# Nanobody mutations at a helical face of a tetratricopeptide repeat protein

A phenylalanine projected from one helix of the target, a tetratricopeptide repeat protein from Cyanophyceae, possibly a single domain of it. Alanine, leucine and methionine side chains lay nearby, with several glutamates around them. Mutants of a 114-residue nanobody (VHH) were evaluated against this surface. All structures and outcomes described here are model predictions, and none has been checked by experiment.

Target sequence: MGENELAKGNLETAEQFLKEALAKMKELGMTWHIAEANYELAVLERKRGNLELAQQHYQTAHQLFQQLGAAKDLEEIEKEWNAN

Starting nanobody: QVQLQESGGGLVQAGGSLRLSCAASGSNLSRYYMGWYRQAPGKQREFVAISYYEFVKYAGSVKGRFTISRDNAKNTVYLQMNSLEPEDTAVYYCNVGRLGLDYWGQGTQVTVSA

Computed backbone of the complex, before any changes:
Amino acid sequence: MGENELAKGNLETAEQFLKEALAKMKELGMTWHIAEANYELAVLERKRGNLELAQQHYQTAHQLFQQLGAAKDLEEIEKEWNAN
Amino acid sequence: QVQLQESGGGLVQAGGSLRLSCAASGSNLSRYYMGWYRQAPGKQREFVAISYYEFVKYAGSVKGRFTISRDNAKNTVYLQMNSLEPEDTAVYYCNVGRLGLDYWGQGTQVTVSA
């Protein structure tokens, strides 16, 4: 079994689960977790080549952390996102 | 970088229970998705359970029998396996991941005899 094919399948499984978790976070009003899950999805979508969707998720995460006053989280995602 | 060590596998009779543990060395894993996969002889590795914060998901074949949990203070994820069936026989692998990077353990053997 090839390492790349296994890793790709796991990434798709993780992405689908994260989307399901995000929907539940929205139902429960878990704003910080919504921001965190959007950033995770942004990175995963960028790795899949879905760049427009990735940017949308990133902007959502950034806006929510800004609204929350989460300065440390903002610094982290800005550094990580721009390094790639 | 994250190194993973599974434990808790073994031989058990059908109907029995086992608890798998996966301890991670490294930094805080509270923001990681953490999960379990398994591979039976001659089959492809398949999803078993995954956790992200308080949210979990299970493969249909194990729902109601297996429970994933995590102890972030110990950087450890658990799989409680109840009502084991011979079809659960496999090598169980721990998986943790964040930001498109994932890490795998070496696996622990679970054998369920009739």

Numbering is sequential along each chain rather than by an antibody scheme. In the starting model, the nanobody's CDR2 loop covered target Phe17 and its hydrophobic neighbors. Arg31 of CDR1 and Arg98 of CDR3 paired with acidic target residues, while framework side chains met target Leu6, Asn10 and Thr13. Every mutation was in the nanobody, and each mutant was compared with the parent sequence, meaning the best design up to that point.

## Tyr52→Leu, Tyr53→Pro and Gly100→Met

This triple mutant ranked far worse than the starting sequence. In CDR2, Tyr52 had rested on target Phe17, Leu18 and Met25, and Tyr53 on target Trp32, His33 and Glu36. The backbone of Gly100 in CDR3 had hydrogen-bonded to target Lys47. No reliable pose emerged for the mutant. Lost aromatic surface, proline's backbone constraint or methionine's bulk could each have been responsible.

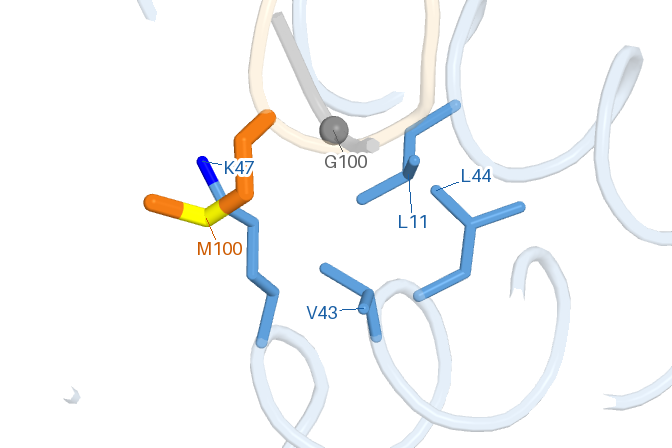
Gly100→Met overlaid on the parent's pose near target Val43, Leu44 and Lys47, with the old residue in gray, the new one in orange and target residues in blue. Only one of the repeated predictions is pictured each time, with dashes for its possible hydrogen bonds; the description keeps to bonds found in a majority of the models.

## Gly100→Ala

On its own, Gly100→Ala was predicted to destabilize the complex severely. The model could not place the mutant with confidence, leaving the fate of the backbone hydrogen bond to target Lys47 unknown. In this parent sequence, an added methyl group may have crowded the loop or restricted its shape.

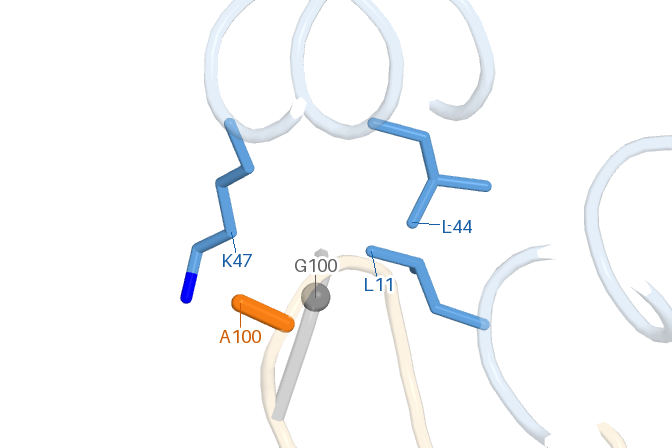
Gly100→Ala overlaid on the parent's pose, with target Leu11, Leu44 and Lys47.

## Arg31→Gly and Phe55→Gln

The double mutant was far inferior by the score, and its binding mode was uncertain. Arg31 had leaned on target Trp32 and formed salt bridges with Glu36, Asp73 and Glu76. Phe55 in CDR2 had covered target Phe17, Ala21, Lys24, Met25, Leu28 and Met30. Glycine offers no charge to the acidic cluster and glutamine is polar for so greasy a patch, so either change may have been costly.

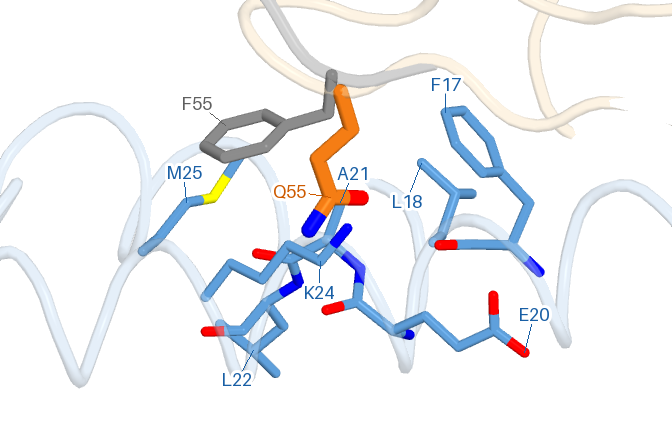
Phe55→Gln overlaid on the parent's pose, with target Phe17, Ala21, Lys24 and Met25.

## Tyr52→Phe

Tyr52→Phe underperformed in silico by a wide margin and gave no dependable pose. Only a hydroxyl group was removed from the ring that had lain against target Phe17, Leu18 and Met25. No hydrogen bond to the target had been assigned to that group, so the contacts did not explain the loss.

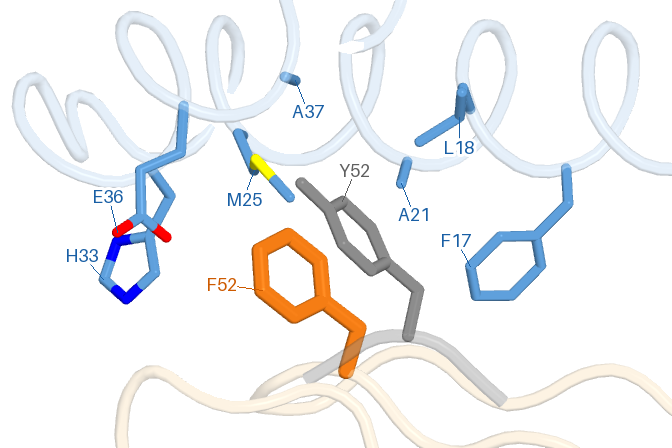
Tyr52→Phe among target Phe17, Leu18, Met25, His33 and Glu36.

## Ser51→Arg

With Ser51→Arg in CDR2, the nanobody ranked far better, and this mutant became the parent sequence. Serine and arginine alike only grazed target Phe17. Elsewhere, Tyr53 gained a hydrogen bond to target Glu36, while Glu54 stopped packing against target Met30 and Leu99 against target Glu40. The benefit was probably indirect, perhaps through the conformation of the loop.

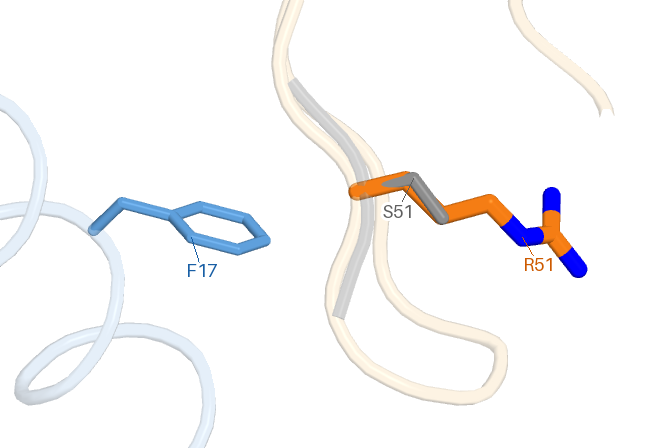
Ser51→Arg beside target Phe17.

## Ile50→Ser and Phe55→Glu

Together, these CDR2 mutations were predicted to destabilize the complex greatly. Ile50 had contacted target Ala14 and Phe17, and Phe55 had spanned the patch from target Phe17 to Met30. The mutant could not be docked convincingly, plausibly because a small polar residue and a carboxylate made poor covers for nonpolar surface.

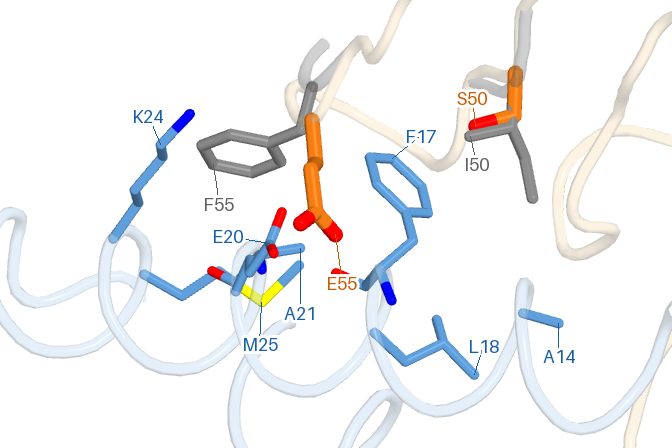
Ile50→Ser and Phe55→Glu overlaid on the parent's pose, with target Ala14, Phe17, Ala21 and Met25.

## Tyr33→Phe, Phe55→Leu and Arg98→Lys

Although chemically conservative, this combination ranked far below the parent sequence. In CDR1, Phe33 touched target Phe17 and Leu18, where tyrosine had touched Ala14. Leu55 kept only target Ala21 and Met25 from the broad footprint of phenylalanine. Lys98 paired with target Glu40, whereas arginine in this parent had paired with Glu76. Leu99 also shifted toward target Leu11 and Ala14. Reduced coverage at position 55 was a plausible cause, but it was not isolated.

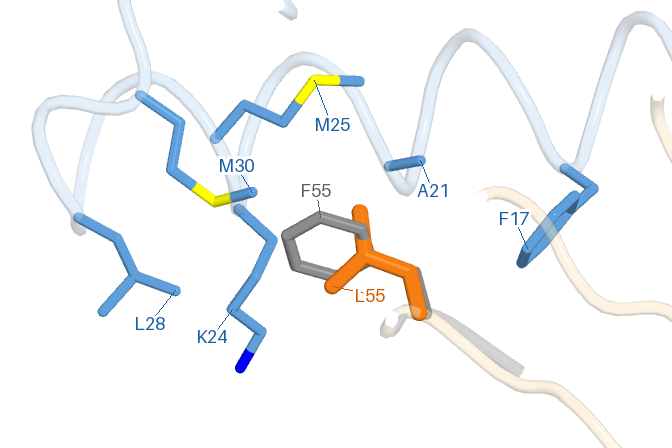
Phe55→Leu with target Phe17, Ala21, Lys24, Met25, Leu28 and Met30.

## Lys57→Phe and Asp102→Leu

This pair was inferior by the score. Phe57 in CDR2 still lay against target Phe17 and Glu20 but could not reproduce lysine's salt bridge to Glu20. In CDR3, Leu102 met target Ala7, and aspartate's hydrogen bond to target Asn10 disappeared. Phe55 also lost touch with target Phe17. The added hydrophobicity apparently did not repay these losses.

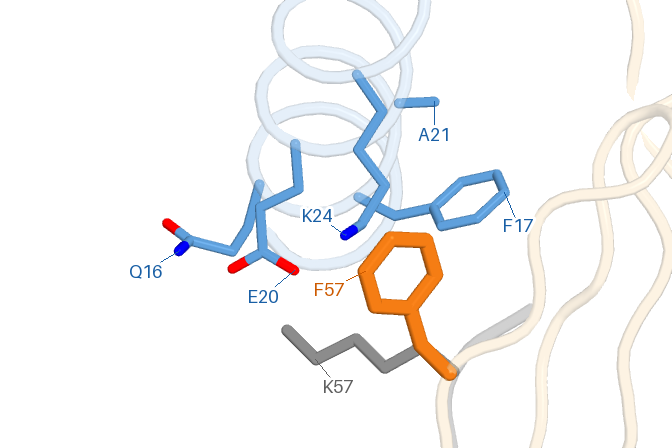
Lys57→Phe near target Phe17, Glu20 and Lys24.

## Tyr33→Ile, Arg51→Ser and Val56→Thr

In silico, the mutant greatly underperformed the parent sequence. Ile33 contacted target Leu18 in place of Ala14, and positions 51 and 56 of CDR2 remained at the fringe of target Phe17. Arg98 gained a salt bridge to target Glu40, and Phe55 lost target Leu28. These modest changes explained little, but undoing the favorable Ser51→Arg mutation was a likely contributor.

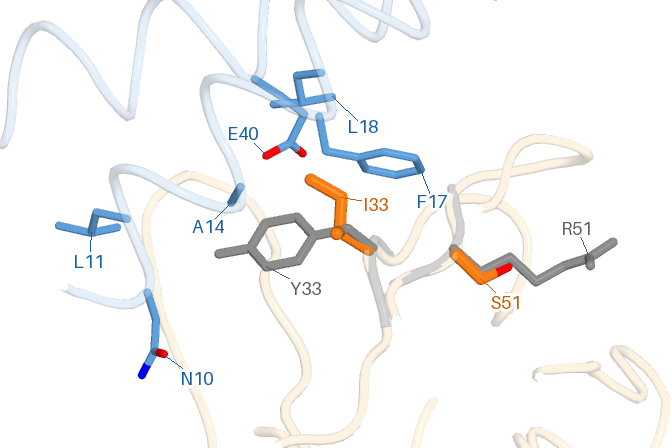
Tyr33→Ile and Arg51→Ser with target Ala14, Phe17 and Leu18.

## Tyr33→Ile, Tyr53→Phe and Asp102→Arg

These mutations were jointly predicted to stabilize the complex, and all were carried forward. Ile33 kept target Ala14 and added Leu18, a nonpolar pairing suited to an aliphatic side chain. Phe53 stayed against target Trp32, His33 and Glu36 without tyrosine's hydrogen bond. Arg102 packed against target Asn10, to which aspartate had hydrogen-bonded, and its charge may have suited the acidic target. Gly100 lost its backbone bond to target Lys47. The gain could not be assigned to any one mutation.

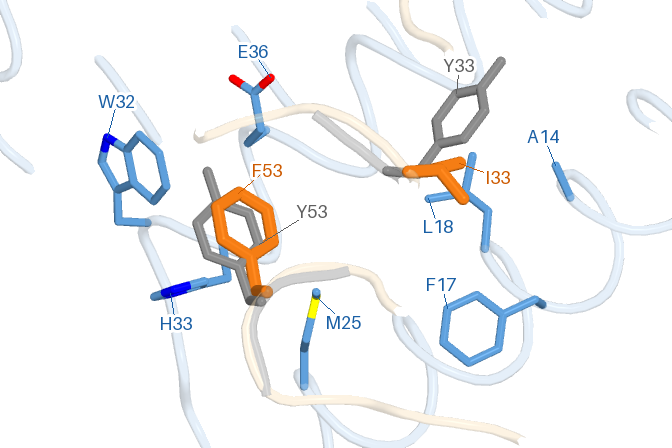
Tyr33→Ile and Tyr53→Phe with target Ala14, Leu18, Trp32, His33 and Glu36.

## Ile33→Tyr, Arg51→Ser and Leu99→Ile

The resulting mutant ranked much worse than the new parent sequence and lacked a trustworthy pose. Ile33 had contacted target Ala14 and Leu18. Leu99 in CDR3 had lain along target Tyr39, Glu40 and Val43, with a backbone hydrogen bond to Glu40. Isoleucine branches closer to the backbone and may have fitted poorly there, although the reversions at 33 and 51 could also have accounted for the drop.

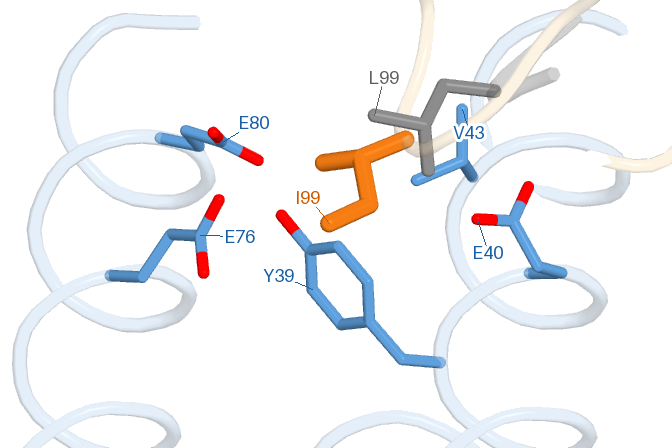
Leu99→Ile beside target Tyr39, Glu40 and Val43.

## Tyr52→Ile, Phe55→Ala and Arg102→Gln

A large destabilization was predicted for this set, and no clear binding mode was found. It removed the rings at 52 and 55, which had both covered target Phe17 and Met25, along with the arginine beside target Asn10. The smaller CDR2 side chains probably left the hydrophobic patch underfilled.

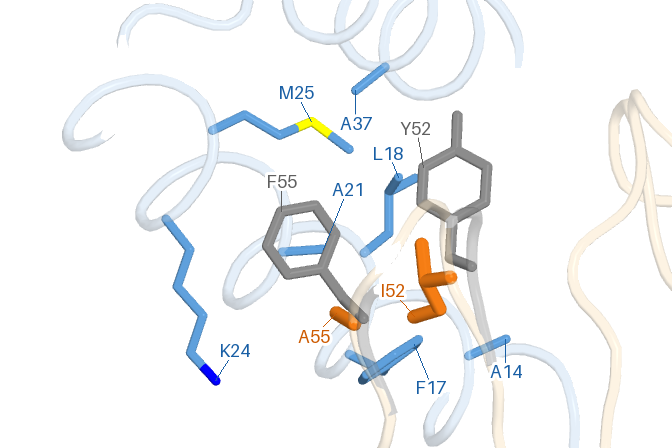
Tyr52→Ile and Phe55→Ala overlaid on the parent's pose, with target Phe17, Leu18, Ala21 and Met25.

## Phe55→Leu, Asn95→Phe and Arg98→Lys

By the score, this mutant was greatly inferior, and its placement was unresolved. In CDR3, Asn95 had hydrogen-bonded to target Asn10, which a phenylalanine side chain cannot do, and Arg98 had paired with target Glu36. Phe55→Leu and Arg98→Lys had already appeared together in a poorly ranked mutant, so the loss could not be attributed to Phe95 alone.

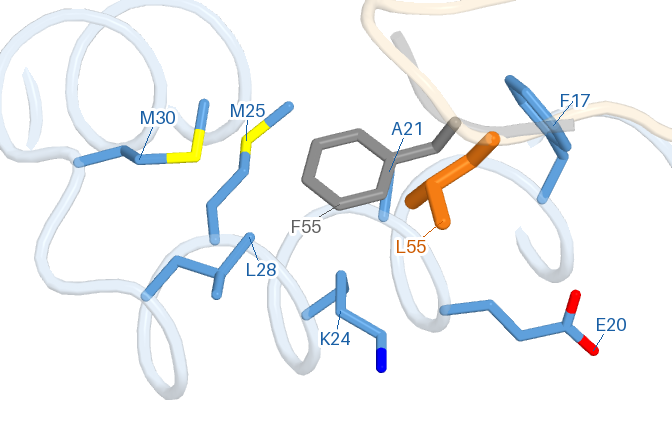
Phe55→Leu with target Phe17, Ala21, Lys24, Met25 and Met30.

## Ile50→Val and Arg98→His

The double mutant underperformed in silico. The shorter Val50 retained target Phe17 but no longer reached Ala14. His98 hydrogen-bonded to target Glu40, replacing arginine's salt bridge to Glu36. Both thinner packing and the largely uncharged histidine may have contributed.

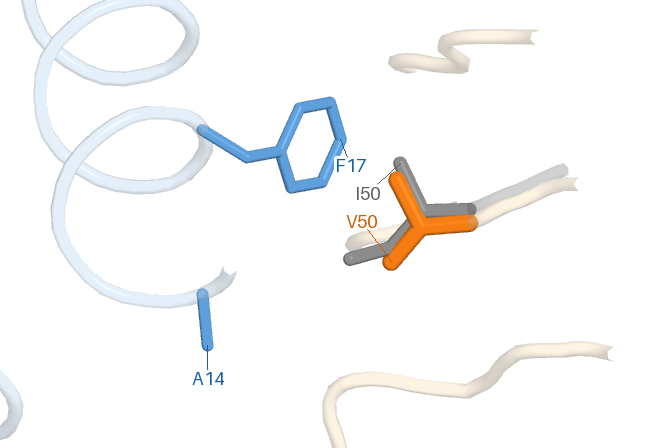
Ile50→Val beside target Ala14 and Phe17.

## Lys57→Gly and Arg98→Ser

Relative to the parent sequence, this pair ranked worse. The salt bridges from Lys57 to target Glu20 and from Arg98 to target Glu36 vanished, and the small replacements merely brushed target Phe17 and Glu40, respectively. Leu99 moved from target Tyr39 and Val43 toward Leu11, Ala14 and Glu15. Reduced charge complementarity was a reasonable explanation.

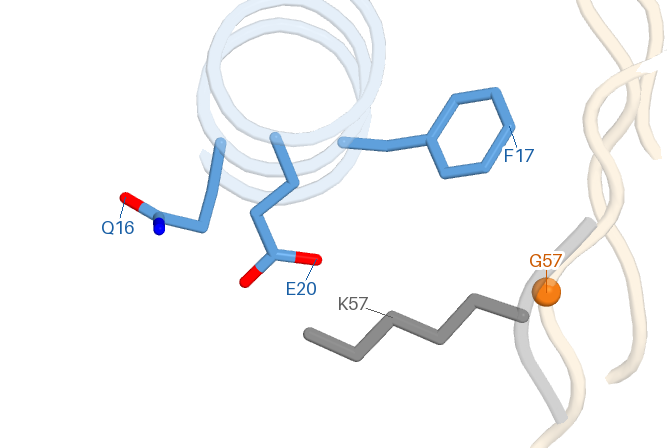
Lys57→Gly near target Gln16, Phe17 and Glu20.

## Arg51→Ile and Gly100→Ala

This mutant outperformed the parent sequence in silico, and both mutations were kept. Ile51, like arginine, scarcely met target Phe17. Where glycine had made little contact, Ala100 nestled against target Val43, Leu44 and Lys47 and restored the backbone hydrogen bond to Lys47. Arg98 added a salt bridge to target Glu40, while Leu99 left target Tyr39 and Val43.

Gly100→Ala had ranked far worse in the starting sequence, so its effect appeared to depend on background, perhaps on how CDR3 was seated. Its share of the gain was not separated from that of Ile51.

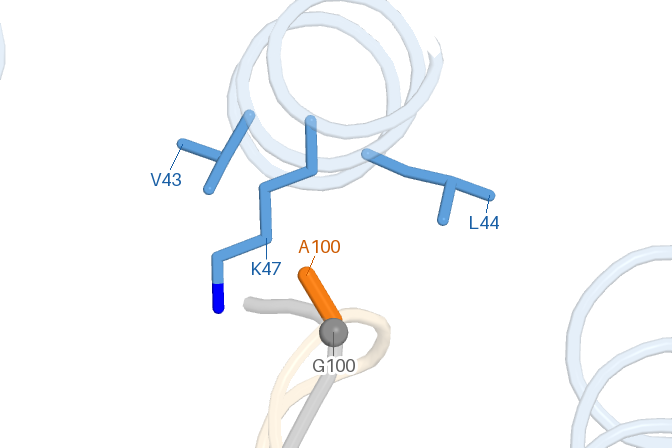
Gly100→Ala with target Val43, Leu44 and Lys47.

## The final design

The last mutant was the best overall, ranking far better than the start with a confidently predicted interface. It carried Tyr33→Ile, Ser51→Ile, Tyr53→Phe, Gly100→Ala and Asp102→Arg.

Final nanobody: QVQLQESGGGLVQAGGSLRLSCAASGSNLSRYIMGWYRQAPGKQREFVAIIYFEFVKYAGSVKGRFTISRDNAKNTVYLQMNSLEPEDTAVYYCNVGRLALRYWGQGTQVTVSA

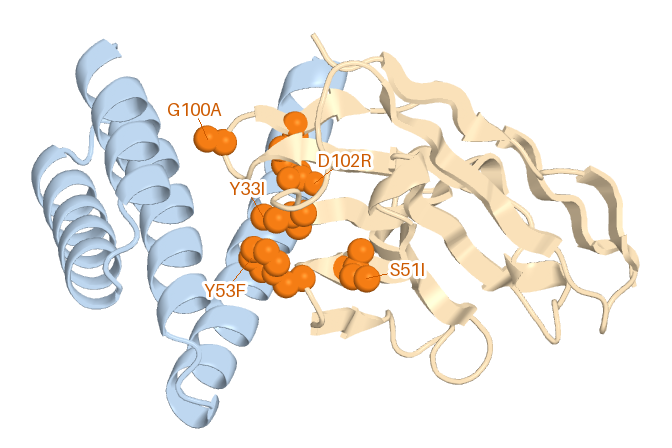
The final complex, with the target in pale blue, the nanobody in pale orange and side chains that differ from the start as orange spheres.

## What the predictions favor at this target

The predictions favored broad nonpolar coverage of target Ala14, Phe17, Leu18 and Met25, supplied by nanobody Ile33, Ile50, Tyr52 and Phe55. Position 52 preferred tyrosine even over phenylalanine. Every mutant lacking Phe55 ranked far worse, though each carried other mutations. Either aromatic residue tested at 53 could lie against target Trp32 and His33.

Around this patch, the models favored positive charges: Arg31 facing target Glu36, Asp73 and Glu76, Lys57 facing Glu20, and Arg98 facing Glu36 and Glu40. Nanobody Asn95 and Arg102 hydrogen-bonded to target Asn10, while Leu99 and Ala100 combined packing with backbone bonds to target Glu40 and Lys47. Alanine at 100 was favored only in the later background. Position 51 mattered despite minimal contact, with arginine or isoleucine present in the better designs.

The predictions argued against shrinking the CDR2 aromatics or making them polar, replacing the basic residues that faced target carboxylates, and returning to serine at 51.